A tryptophan on one of the target's helices sits in the middle of this binding site, where a helix, a loop and a short strand of the binder all meet it. The target is the endoribonuclease YbeY from Candidatus Falkowbacteria, and its partner is a 67-residue minibinder.

Target sequence: MIEINNKTRSSINLSLVRRLTTKFLIKYRLHHQDISLVFVGDTVMRRLNKKWRNKDRVTDVLSFRDHDSAIRQPHYLGEIIIDYQQLKRQAKTGQGNLSRELIYILVHGLLHLVGYDDKTERQAKRMHSLGTKFINQLKI

Starting binder: MFSLLYRHVVKVLKAKIKKASGKEKKKLKKEKKKIVKEMKEAGGTAESVKLIAAKNPILRPMLEVYS

Every structure and outcome here is a computed prediction, and none has been checked by experiment. Each trial alters the current lead, initially the starting binder, and its substitutions carry forward only if the variant ranks higher.

Trial 1 is M62H/E64A. The binder's loop residue M62 rests against target D68 and shares a backbone hydrogen bond with H67. On the binder's strand, E64 forms a salt bridge with target R65 and a hydrogen bond with H67. Under this pair, predicted binding is far worse. H62 only grazes the target, and A64 keeps just a backbone bond to R65. Either loss could be responsible.

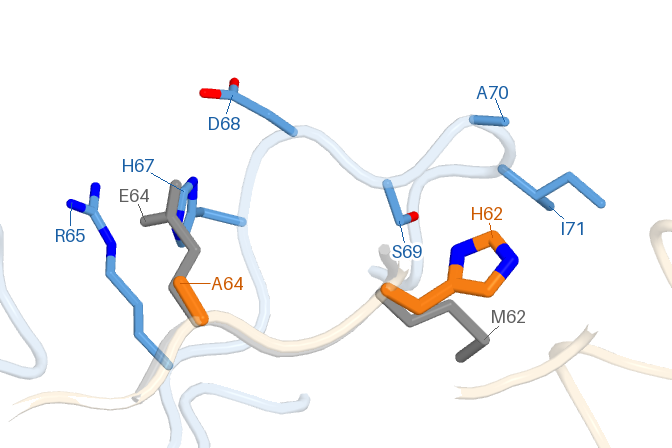
M62H/E64A near target R65, H67 and D68, with old side chains in gray, new ones in orange and target residues in blue. Throughout, dashed lines are the polar contacts of just the one model drawn; only those that persist from model to model count as bonds in the text.

Trial 2, K16G/A53I, changes two binder helices. K16 in the first makes a salt bridge with target D68 and touches A70, while A53 in the third touches the central tryptophan, W52. Interaction with the target is predicted to be strongly disfavoured. G16 has no steady contact, I53 still meets W52, and binder R60 and S67 lose hydrogen bonds. Glycine may also loosen the helix, but the two substitutions cannot be separated.

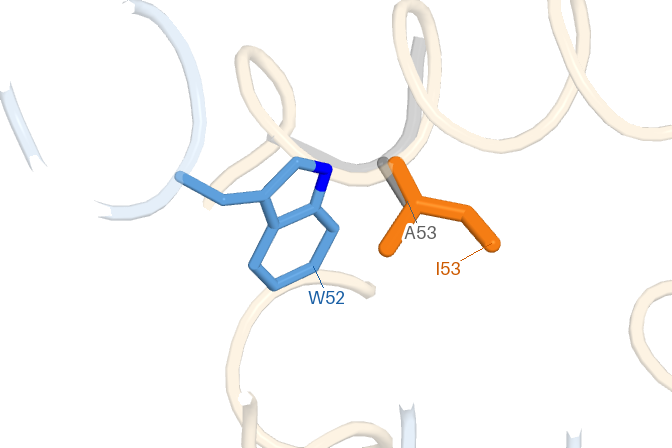
A53I beside target W52.

Trial 3, E64K, reverses the charge of the strand residue that pairs with target R65 and hydrogen-bonds to H67. Predicted affinity improves, and this becomes the current lead. K64 keeps the backbone bond to R65 and still lies against H67, while binder M62 gains a backbone bond to target D68. The salt bridge appears dispensable, perhaps because backbone pairing matters more along this stretch.

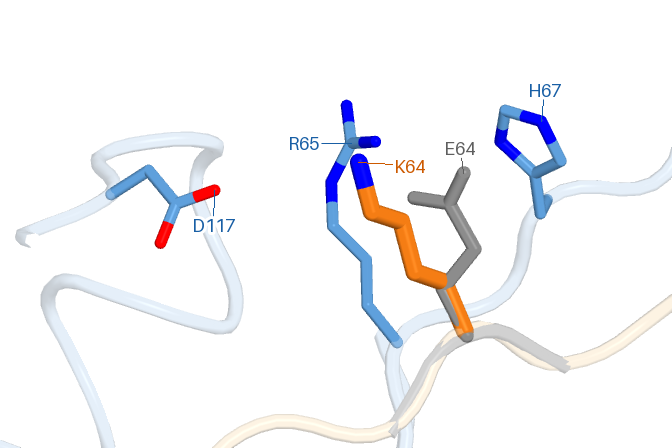
E64K among target R65, H67 and D117.

Trial 4, A53I/M62I, places isoleucines where the binder's alanine touches target W52 and its methionine bonds to the backbone of target H67 and D68. The complex is expected to form far less readily. I53 stays against W52, but I62 loses the backbone bond to D68, and binder E47 loses its salt bridge to target R47. Isoleucine branches close to the backbone and may fit awkwardly at either site. A53I is common to two large setbacks, though it is never tested alone.

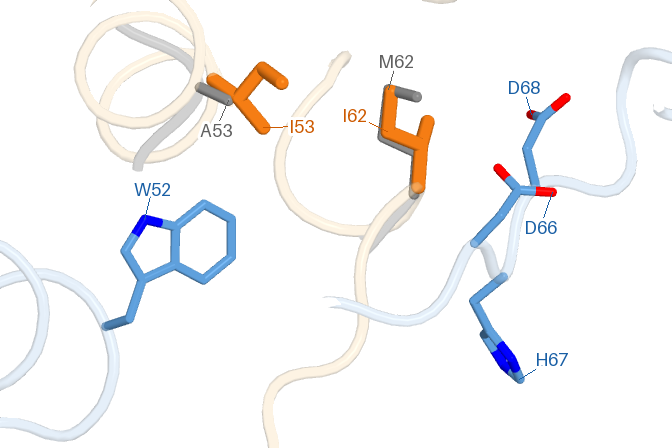
A53I/M62I with target W52, D66, H67 and D68.

Trial 5 is L51F/A54G, in the binder's third helix. L51 lies against target R47 and L48, and A54 against W52. Modelled binding is worse under this pair. F51 keeps those neighbours and adds target K51, whereas G54 hardly reaches W52. Losing alanine's methyl group and its helix preference could explain the result, although the larger phenylalanine may contribute.

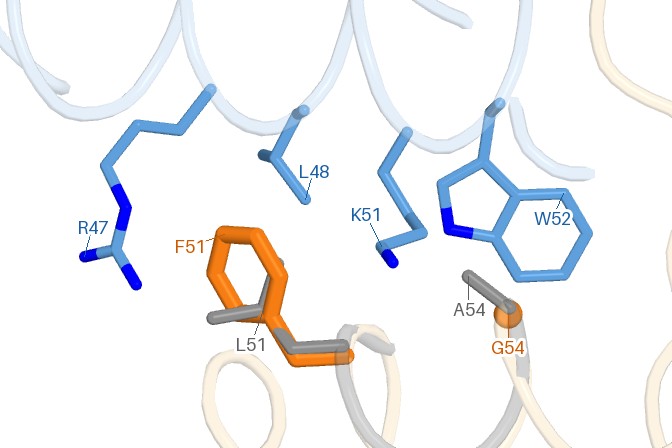
L51F/A54G facing target R47, L48, K51 and W52.

Trial 6, Y66F, removes the hydroxyl from a strand tyrosine that pairs with the backbone of target S63 and touches R65, H112 and D117. In the prediction, interaction is heavily disfavoured. F66 retains the backbone bond and those three neighbours, while distant contacts with target A70 and R47 disappear. The hydroxyl may suit these polar surroundings, but the local contacts do not explain so large a drop.

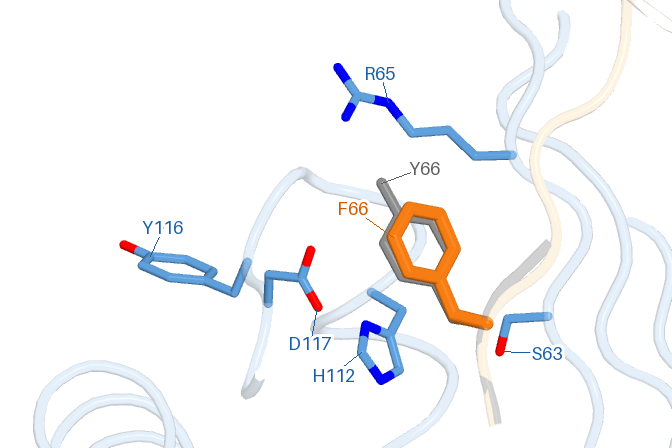
Y66F among target S63, R65, H112 and D117.

Trial 7 makes L4H in the binder's first helix, where leucine touches target M1, E3, D34 and S36. Computed affinity worsens. H4 trades S36 for target Y76, and binder M62 loses its backbone bond to target D68. A flexible, nonpolar side chain may settle onto this sheet more easily than a polar ring.

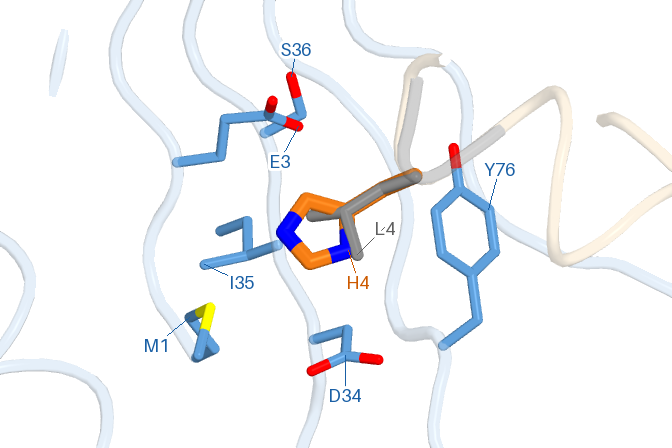
L4H near target M1, E3, D34, S36 and Y76.

Trial 8, R60W/L63D, alters two binder residues that touch target W52. The loop residue R60 also hydrogen-bonds to the backbone of target K51 and W52, while L63 belongs to the strand. The complex is predicted to form much less readily. The binder cannot be placed reliably, so there are no new contacts to read. Plausibly, a carboxylate beside the tryptophan is costly, or a bulky ring cannot stand in for arginine.

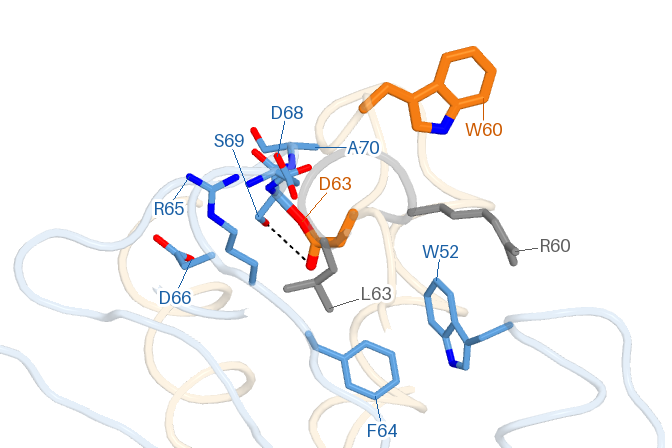
R60W/L63D near target W52, F64, R65 and D66.

Trial 9 is K50E, in the third helix. The binder's lysine runs past target L48, F64 and I81 and forms a salt bridge with E79. Under K50E, predicted binding is better, and the variant becomes the current lead. E50 keeps a backbone bond to W52 and contact with F64, but sits close to the like-charged E79. Binder E47 also switches its salt bridge from target R47 to K7. These contacts do not readily explain the gain, though they suggest that position 50 needs no positive charge.

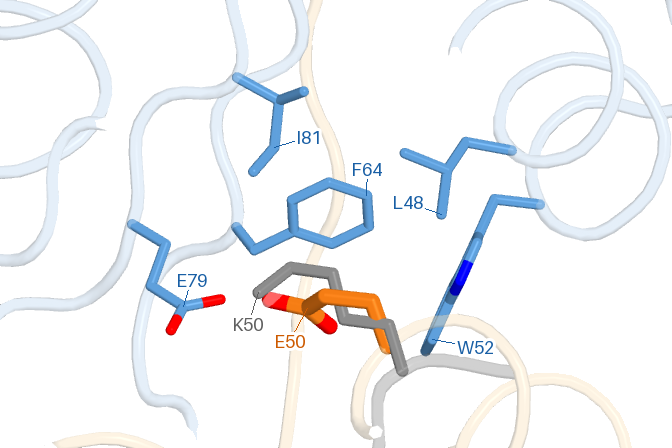
K50E among target L48, W52, F64, E79 and I81.

Trial 10, V65S, replaces a strand valine nestled among target W52, R53 and F64. Interaction is expected to be strongly disfavoured. No dependable bound arrangement emerges. Serine is smaller and polar, so it probably leaves this largely aromatic pocket poorly filled.

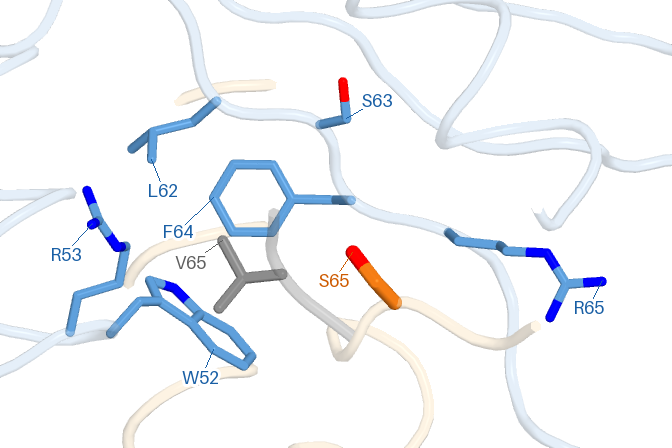
V65S laid onto the current lead's pose, near target W52, R53, L62 and F64.

Trial 11 puts a longer side chain in the same place with V65Q, again replacing the valine against target W52, R53 and F64. Predicted affinity falls sharply, and the binder's placement is again uncertain. With both a short and a long polar residue faring badly, the pocket seems to want a compact hydrophobic one.

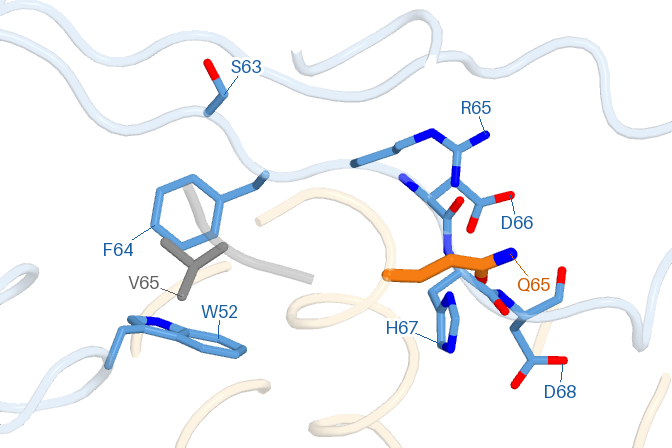
V65Q laid onto the current lead's pose, near target W52, S63, F64 and R65.

Trial 12, S67T, adds a methyl group to the binder's C-terminal residue. The serine hydrogen-bonds to target R53 and, through its backbone, to H108 and H112. The modelled complex forms about as readily, so serine stays. T67 keeps contact with R53 and the bond to H108, but loses the other hydrogen bonds, suggesting that they contribute little or are compensated.

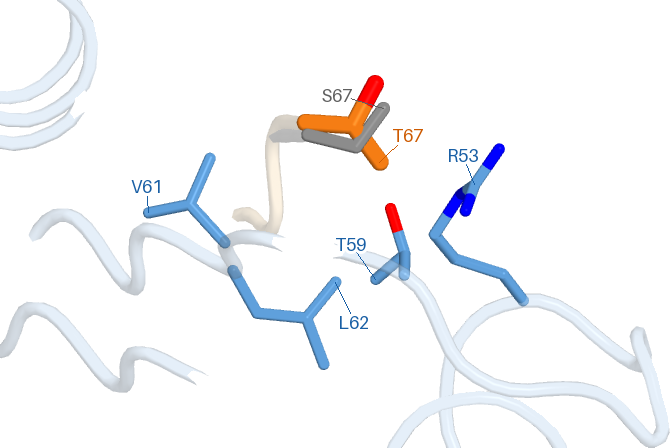
S67T beside target R53, T59, V61 and L62.

Trial 13, R60Q, changes only the loop arginine that leans on target W52 and bonds to the backbone of K51 and W52. Binding is predicted to be worse. Q60 still touches the tryptophan but makes neither hydrogen bond. The cost could come from those bonds or from the missing positive charge.

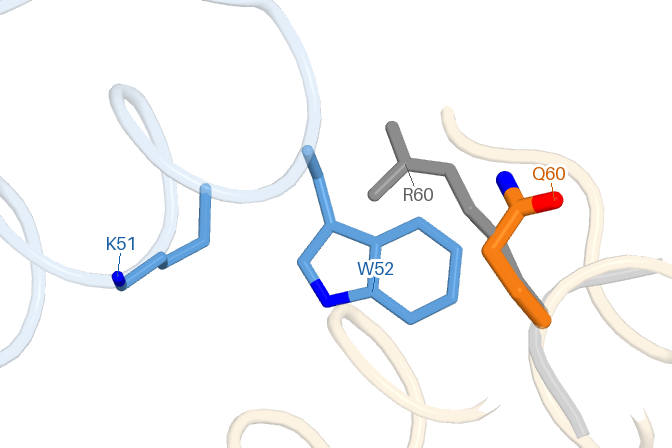
R60Q beside target K51 and W52.

Trial 14, E47V/E50L, removes two acids from the binder's third helix. E47 touches target V44 and pairs with K7, while E50 lies against target F64 and E79. Interaction is predicted to be favoured, making this the current lead. V47 keeps the V44 contact, and L50 fits against target L48, F64 and I81. Covering that hydrophobic patch while relieving repulsion from E79 is a likely benefit, though neither substitution can take sole credit.

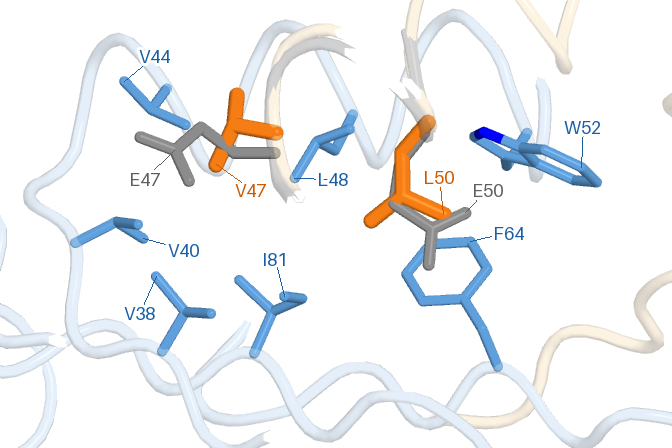
E47V/E50L among target V44, L48, W52, F64 and I81.

Trial 15, R60K, puts a different basic residue in place of the arginine bonded to the backbone of target K51 and W52. Computed affinity is roughly maintained, and the current lead keeps arginine. K60 touches W52 but loses both hydrogen bonds, just as glutamine does. Their different outcomes suggest that charge or reach matters more than those particular bonds.

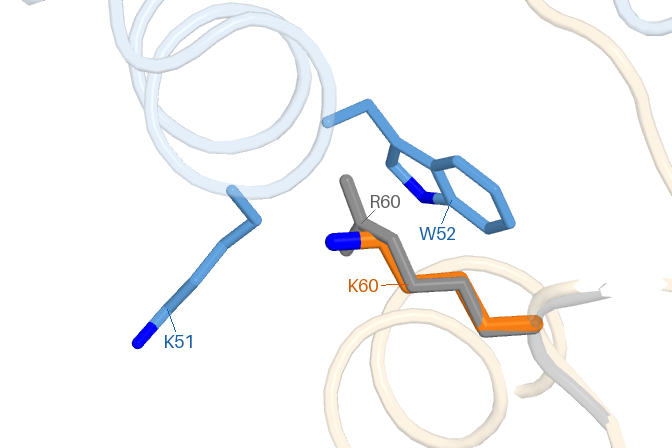
R60K beside target K51 and W52.

Trial 16 is T45M/A53L. The binder's loop residue T45 only brushes target K7, and A53 touches W52. The complex is expected to form about as readily, so neither substitution is kept. M45 finds no steady partner, while L53 stays against W52. Position 53 appears to have room for a larger residue, so any trouble with isoleucine would more likely come from its branching than its size.

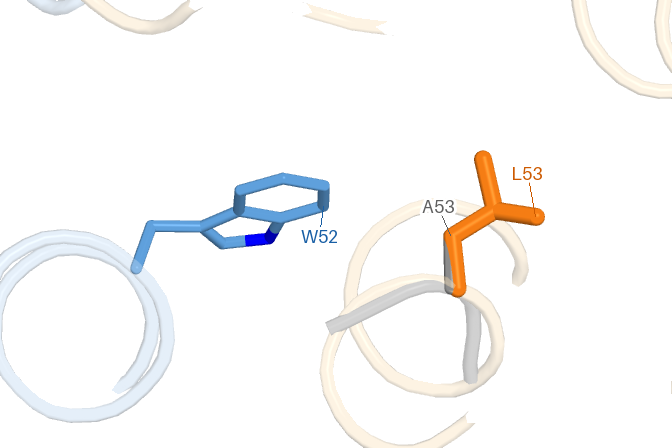
A53L beside target W52.

The best design overall is the trial 14 variant. It carries E47V/K50L/E64K relative to the start, ranks far above it, and has a confidently predicted interface.

Final binder: MFSLLYRHVVKVLKAKIKKASGKEKKKLKKEKKKIVKEMKEAGGTAVSVLLIAAKNPILRPMLKVYS

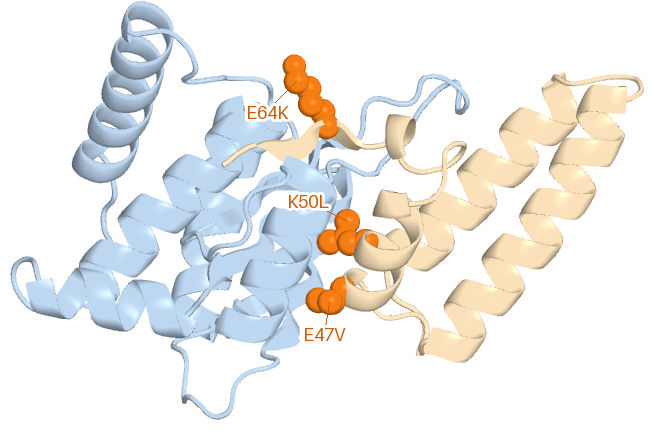
The final complex, with the target in pale blue, the binder in pale orange and the E47V/K50L/E64K side chains as orange spheres.

The predictions favour a binder that surrounds target W52 and F64 with nonpolar side chains. The clearest preference is for a compact valine at binder position 65, accompanied in the best design by leucines at 50, 51 and 63 and alanines at 53 and 54. Valine at 47 and leucine at 50 together suit the patch around target V44, L48 and I81 better than two glutamates. Binder position 60 favours a long, positive side chain, either arginine or lysine.

Along the binder's strand and the loop before it, the predictions favour backbone pairing with target S63, R65 and H67, using methionine at binder position 62, lysine at 64, tyrosine at 66 and serine or threonine at 67. On the first helix, they favour leucine over histidine at 4. They argue against polar residues at 65, phenylalanine at 66 and glutamine at 60. Glycine at 16 or 54, phenylalanine at 51, isoleucine at 53, tryptophan at 60, histidine or isoleucine at 62 and aspartate at 63 also look risky, although that evidence comes only from paired substitutions.